Q: What are the two sequences?

A: The target is a PIN domain-containing protein from Nitrospirota, possibly just one domain of it: MPYFYFDSTALIKRYSRERGTRIVNKLLVKRGKVILVPSQSLVELYAILANQTKKELLTRDDWYSAVFRFEQETLQGLYHFVTPTHETYLSVKELSLHHPQLRAGQLLHLALAIELKPLRLTMVSTDTALLECCRPYGIKQINPEDDQ

The starting design is a 76-residue minibinder: MKLYSFKIKDKKALFKRLYGYMRYKKKQGEDYTEEEVIDYFNKQYNISKERLKEALKEFKEFEGLSGEEFEAKLNQ

Predicted structure:
Amino acid sequence: MPYFYFDSTALIKRYSRERGTRIVNKLLVKRGKVILVPSQSLVELYAILANQTKKELLTRDDWYSAVFRFEQETLQGLYHFVTPTHETYLSVKELSLHHPQLRAGQLLHLALAIELKPLRLTMVSTDTALLECCRPYGIKQINPEDDQ
Amino acid sequence: MKLYSFKIKDKKALFKRLYGYMRYKKKQGEDYTEEEVIDYFNKQYNISKERLKEALKEFKEFEGLSGEEFEAKLNQ
């Protein structure tokens, strides 16, 4: 059973068409897969969609449509949300020393992915710094914007 | 595990969800009936079909509005 961890850079491609949307959509329709979404990505997705509307990359009508779609798919069980715990936050202390180039949000994604390592998950993200930091931990990566 | 409940707290929240449903269907080029909307919202949000029928009658004045017009009218 393949596990795919989506950060907000991957998740947004489902609800706003951009480079990598085709790959994200292929992963989301695979049978037998599990899509892991960190709970903070809910907030990040709403913020990204709002920002796209402000920049006129998305109409206000499209914003309502996209939000409805995301909530519908969440209620239908497309996503399995994973929530950082106190232990997750404590692990960031040591992790930050090994990856000083990562910002707080990236460190949290990495910490959570390491915690979930027994699932043998694939990190799906366009954040190349985050993806590179997954390698030492044996975490597979997909950048949906790569030529595939 | 219960992941998330997108509760509909009041009539404004219901109208926003109805608007989102209708804009999503329009973007997909899909038709829908009043019965389909009622069944969907009854099942997903546990709102009685009687309340949904009443809400849809009131919602008709919002159909076809742009997102900005919808929000302006909703907040009057």

All the structures and binding effects discussed here are computed, not measured.

Q: Where does the binder sit?

A: Mainly along a helical stretch of the target. Target R60, D61 and D62 form a charged end, followed by aromatic Y64 and F68, then E71, T74 and L75, with L42 and the strand residue F81 nearby. The binder meets this surface with its opening loop and helices 1, 2 and 4.

Q: The first design swaps F to R at position 6 and G to H at position 67. Is that beneficial for engaging the target?

A: No, it is predicted to be severely detrimental, and no reliable bound arrangement emerges. Binder F6, in the opening loop, lies against target E71, T74 and L75, while G67 in helix 4 hydrogen-bonds through its backbone to target D61. A charge may suit the first spot poorly, or a ring may crowd the second, but the effects can't be separated.

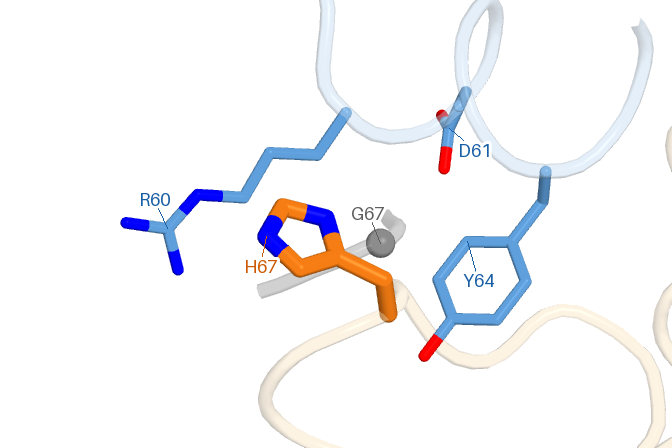
G to H at binder position 67 beside target R60, D61 and Y64, with the old side chain gray, the new one orange and target residues blue. In every panel, a dashed line is a polar contact in that particular model; only those that persist from model to model count as bonds in the text.

Q: Is E to D at binder position 71 an improvement over the starting design?

A: Yes, a predicted improvement. This helix 4 residue keeps its salt bridge to target R60 and its hydrogen bond and contact with Y64, though it no longer packs against R60. Binder Q44 also gains contact with target L75. The shorter acid may hold the same partners with less flexibility to lose. This becomes the working design.

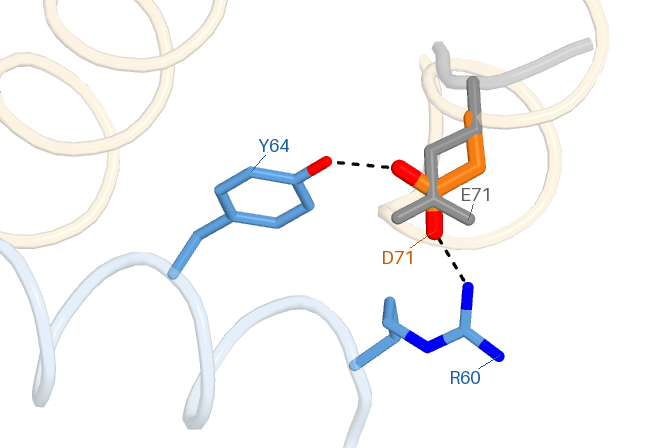
E to D at binder position 71, with target R60 and Y64.

Q: I'm worried that G to A at position 67 might wreck binding. Should I be?

A: No, predicted binding is about the same. The backbone hydrogen bond to target D61 survives, and alanine adds contact with R60, D61 and Y64. A methyl group apparently fits without offering an advantage, so glycine stays.

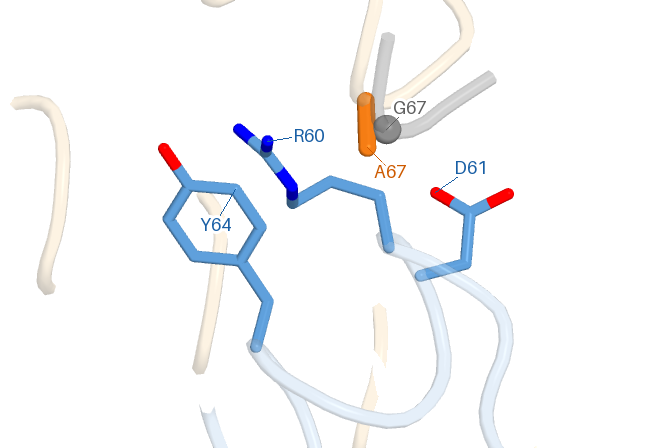
G to A at binder position 67, with target R60, D61 and Y64.

Q: How would you classify the effect on binding of F to L at position 6 with F to W at binder position 70?

A: Sharply decreased, in the prediction, with no dependable placement of the binder. In the working design, F6 touches target L42, E71, T74 and L75, and binder F70 in helix 4 rests against target Y64. Leucine may underfill one site or tryptophan overfill the other. Both phenylalanines stay.

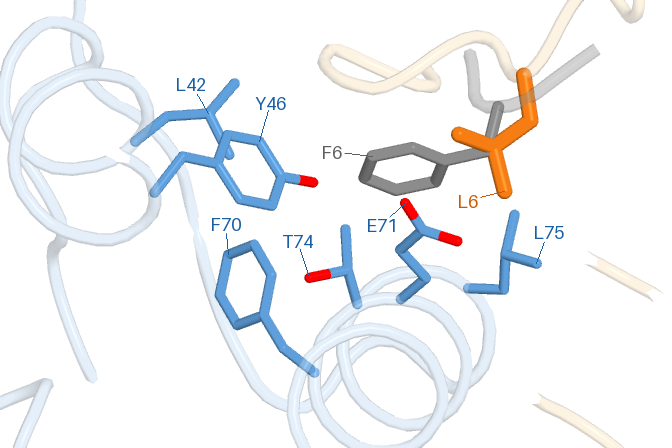
F to L at binder position 6, with target L42, Y46, F70, E71, T74 and L75.

Q: Does L to E at position 3 lose or gain affinity?

A: It gains a great deal of predicted affinity. In the working design this loop leucine only grazes target T83, and the glutamate only grazes F81, so the contacts don't explain the gain. Possibly a charged side chain suits a largely exposed spot better than a greasy one. E3 joins D71 in the working design.

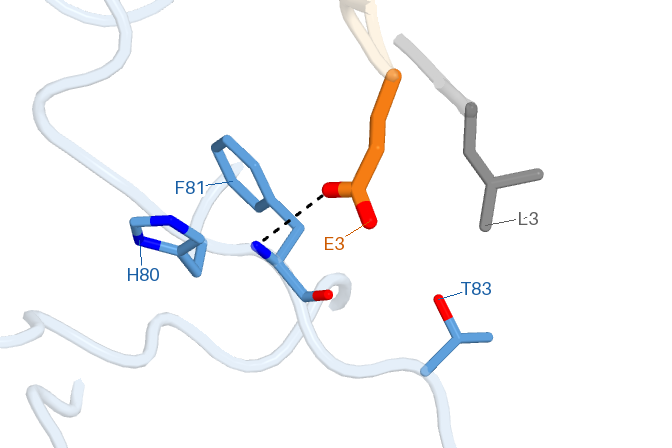
L to E at binder position 3, with target H80, F81 and T83.

Q: Would F to Y at binder position 70 outcompete the working design?

A: No, it would be expected to lose. Either ring lies against target Y64, and the added hydroxyl gains no hydrogen bond to the target. Burying an unpaired polar group could be the cost. Binder E68 is no longer close to the like-charged target D61, but that doesn't rescue the swap, and phenylalanine stays.

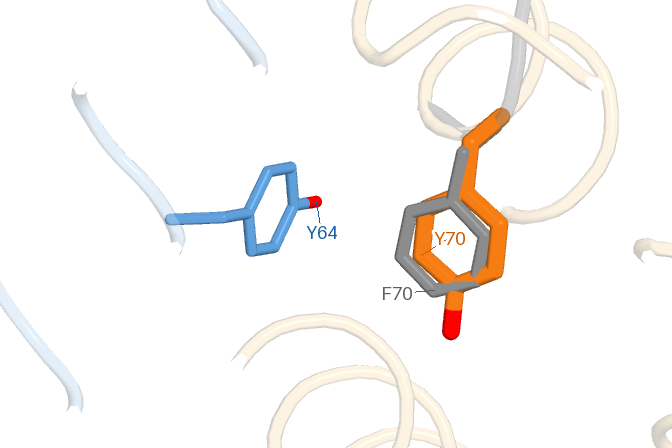
F to Y at binder position 70, with target Y64.

Q: Can Y to F at position 24 be regarded as beneficial?

A: No, it is computed to be inconsequential. Both versions of this helix 1 residue lie against target S65, F68 and R69, which suggests that the ring does the work and the hydroxyl is dispensable. The working design keeps tyrosine.

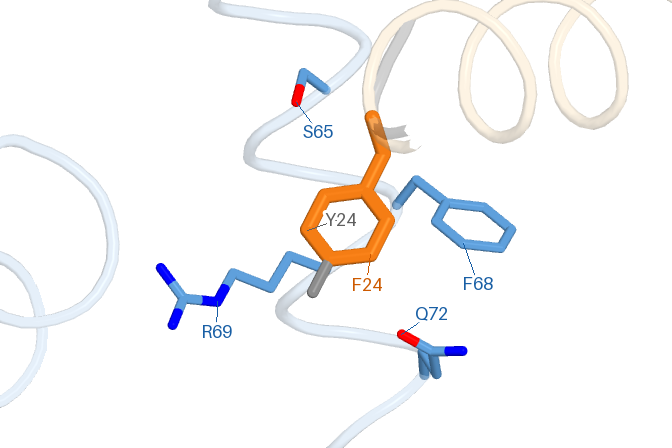
Y to F at binder position 24, with target S65, F68, R69 and Q72.

Q: Is K to I at position 2 with G to V at position 20 an improvement?

A: No, it is a large predicted step backward, leaving no trustworthy model of the complex. Binder K2, in the loop, has no lasting target contact, while G20 in helix 1 skims target Y64, S65 and F68. A branched side chain there could push the helices apart, though the swap at position 2 may also contribute. Neither is kept.

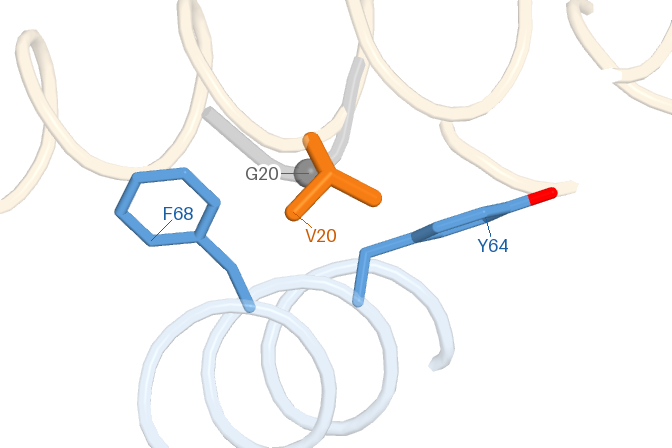
G to V at binder position 20, with target Y64 and F68.

Q: Should I worry about Y to W at position 40 with S to Y at position 66?

A: Yes, binding is predicted to worsen greatly. At position 40, in helix 2, tryptophan keeps the contact with target F68 and adds Q72. Loop position 66 just brushes target D61 either way. Elsewhere, binder Y19 gains packing against D61, and binder E68 loses touch with R60 and its closeness to D61. The added bulk may shift the fit, but neither swap can be singled out, and both are dropped.

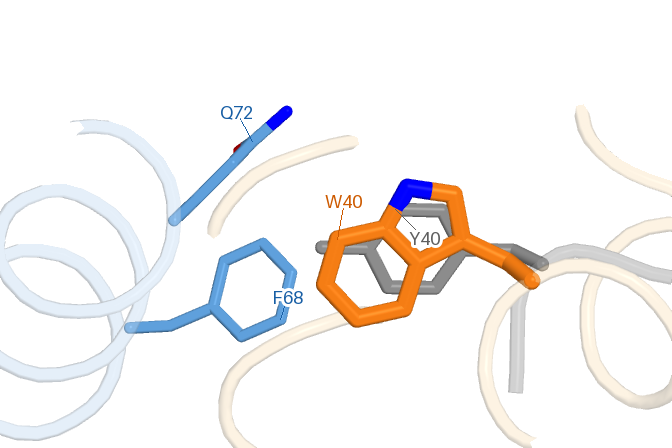
Y to W at binder position 40, with target F68 and Q72.

Q: Does R to Y at position 23 leave binding increased, decreased or unchanged?

A: Greatly decreased, by prediction. This helix 1 arginine lies against target D61 and forms a salt bridge with it. Tyrosine keeps the contact without the charge pairing, and neighboring binder Y24 loses touch with target S65. A rigid ring may fit badly here and disturb its neighbor. Arginine stays.

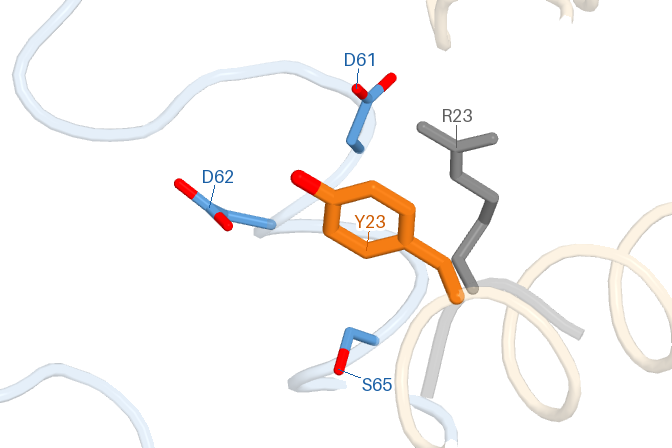
R to Y at binder position 23, with target D61, D62 and S65.

Q: Does Y to W at position 4 with D to W at binder position 71 lose or gain affinity?

A: It loses much of its predicted affinity. Binder Y4, in the loop, hydrogen-bonds to target S39 and lies against L42 and F81. Tryptophan adds T74 but gives up the hydrogen bond, while binder F6 picks up L42. At position 71, tryptophan merely leans on target R60, losing the salt bridge and the interactions with Y64. Trading polar partners for bulk probably hurts, though each swap's share is unknown. Both are discarded.

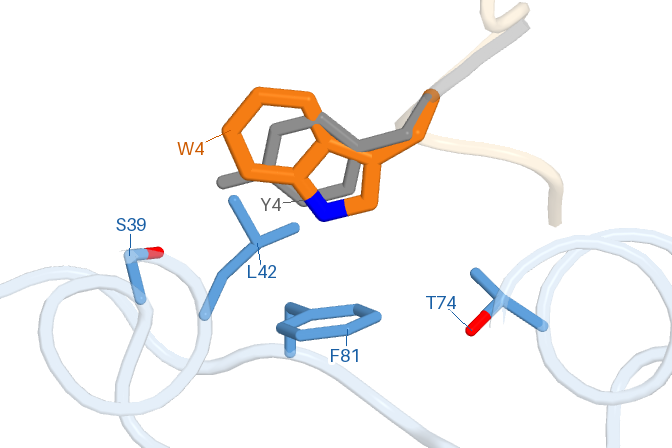
Y to W at binder position 4, with target S39, L42, T74 and F81.

Q: Would E to M at position 3 outcompete the working design?

A: No, it would be expected to lose badly. Where glutamate hardly reaches target F81, methionine settles against L75, and binder M1 gains target L36. Leucine and methionine both fare far worse than glutamate here, suggesting that a hydrophobic side chain draws the loop into a less favorable arrangement, or that the charge itself helps. E3 stays.

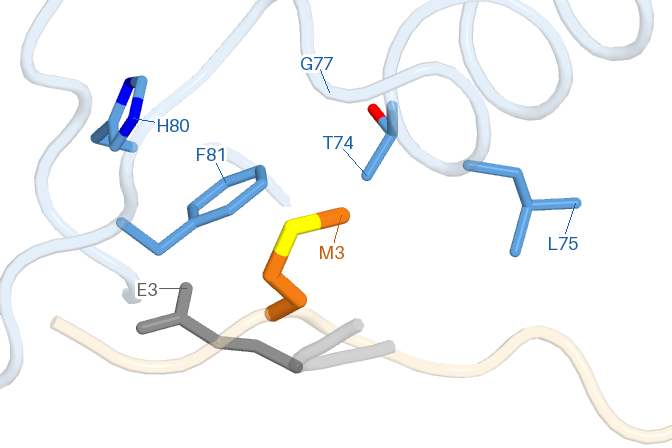
E to M at binder position 3, with target T74, L75, G77, H80 and F81.

Q: Is E to Q at binder position 68 beneficial?

A: No, it makes little predicted difference. This helix 4 glutamate rests against target R60 but sits near the like-charged D61. Glutamine removes that repulsion and most of the R60 contact, so the two effects may cancel. Glutamate is retained.

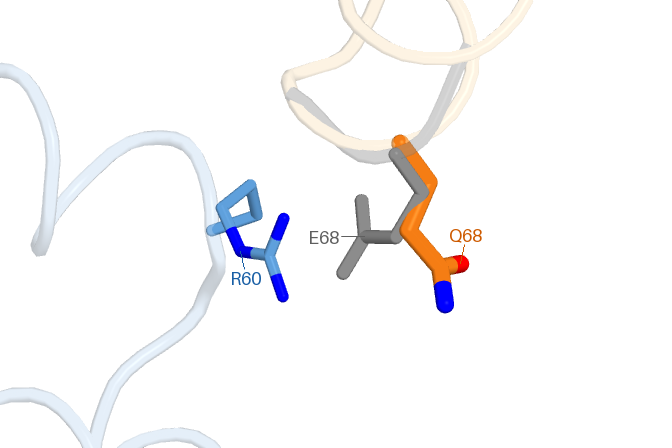
E to Q at binder position 68, with target R60.

Q: Does Y to A at position 40 with Q to V at position 44 improve on the working design?

A: No, the prediction is a big step backward. Within helix 2, valine preserves glutamine's contact with target L75, but alanine loses tyrosine's contact with F68. Binder F41 now meets target F68 and Y45 hydrogen-bonds to target E71, while Y24 loses F68 and Y4 loses its bond to S39. Removing the ring plausibly rearranges the interface, though valine may share the blame. Neither swap is carried forward.

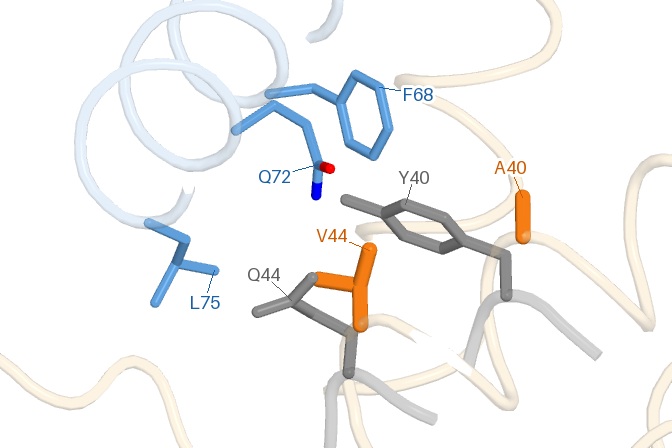
Y to A at binder position 40 and Q to V at position 44, with target F68, Q72 and L75.

Q: Might R to Q at position 23 wreck binding?

A: No, it seems to leave predicted binding alone. Glutamine gives up the salt bridge but touches target D61 and S65, and binder K27 gains packing against D61, D62 and S65. The bridge therefore looks dispensable, and its loss alone is unlikely to explain the tyrosine result. The working design is unchanged.

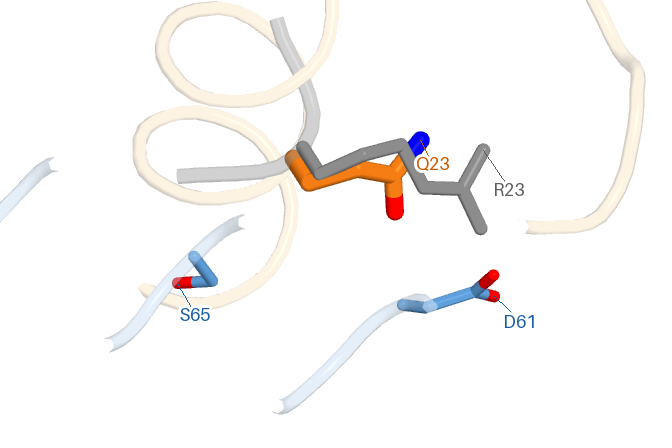
R to Q at binder position 23, with target D61 and S65.

Q: How would you classify F to L at position 15 with R to A at position 23?

A: Predicted binding is increased. Position 15, in helix 1, has no lasting target contact with either side chain. Alanine at 23 trades the interactions with target D61 for contact with S65. Binder Y19 gains packing against D61, M1 reaches target F81 and V82, and binder E68 is no longer close to D61. A smaller side chain may let the helix settle, or leucine may adjust the binder's own packing, so the credit belongs to the pair. Both are kept.

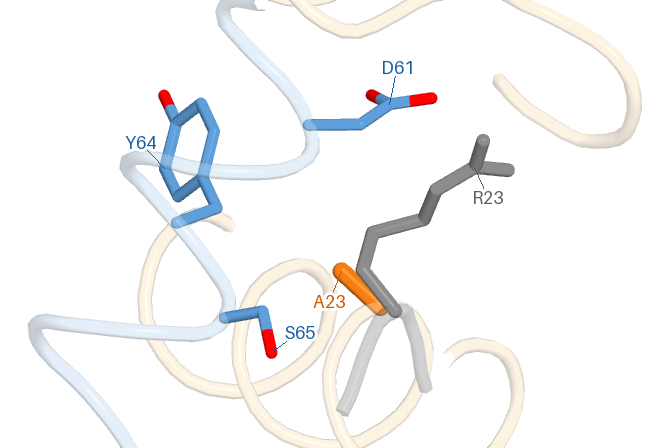
R to A at binder position 23, with target D61, Y64 and S65.

Q: Which design is best overall?

A: That one, combining L to E at position 3, F to L at 15, R to A at 23 and E to D at 71. It is predicted to bind far better than the start, with a confidently modelled interface. Its sequence is: MKEYSFKIKDKKALLKRLYGYMAYKKKQGEDYTEEEVIDYFNKQYNISKERLKEALKEFKEFEGLSGEEFDAKLNQ

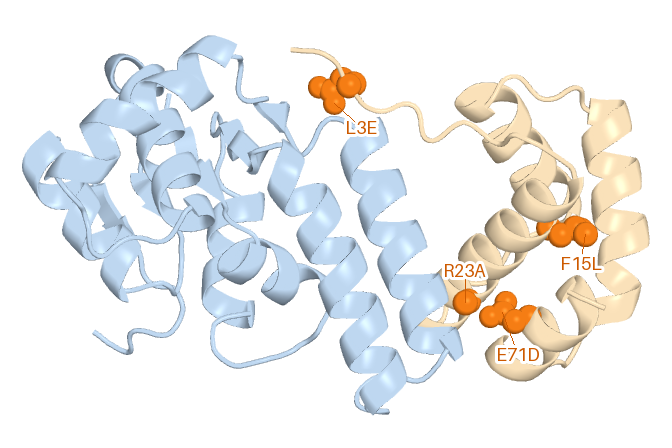
The final complex, with the target pale blue, the binder pale orange and the side chains that differ from the start as orange spheres.

Q: What does this target want from a binder?

A: The predictions favor an aromatic face with well-placed polar partners. Binder Y19 and F70 cover target Y64, with phenylalanine preferred to tyrosine at 70. Binder Y21, Y40 and either tyrosine or phenylalanine at 24 surround target F68. Binder Y4 and F6 hold the region of target L42, L75 and F81, although those two and Y40 are only changed in paired swaps.

At the charged end, they favor a short acid at binder position 71 for target R60 and Y64, and glycine or alanine at 67, whose backbone bonds to D61. Binder R17 and K27 pair with target E71 and D62 in the model, but are untested. Position 3 does best with glutamate, and position 23 needs no charge, with alanine doing well alongside L15.

The predictions disfavor leucine or methionine at 3 and tyrosine at 23, and paired swaps suggest caution with bulk at 20, 67 and 71. Extra contacts alone are no guarantee of better predicted binding.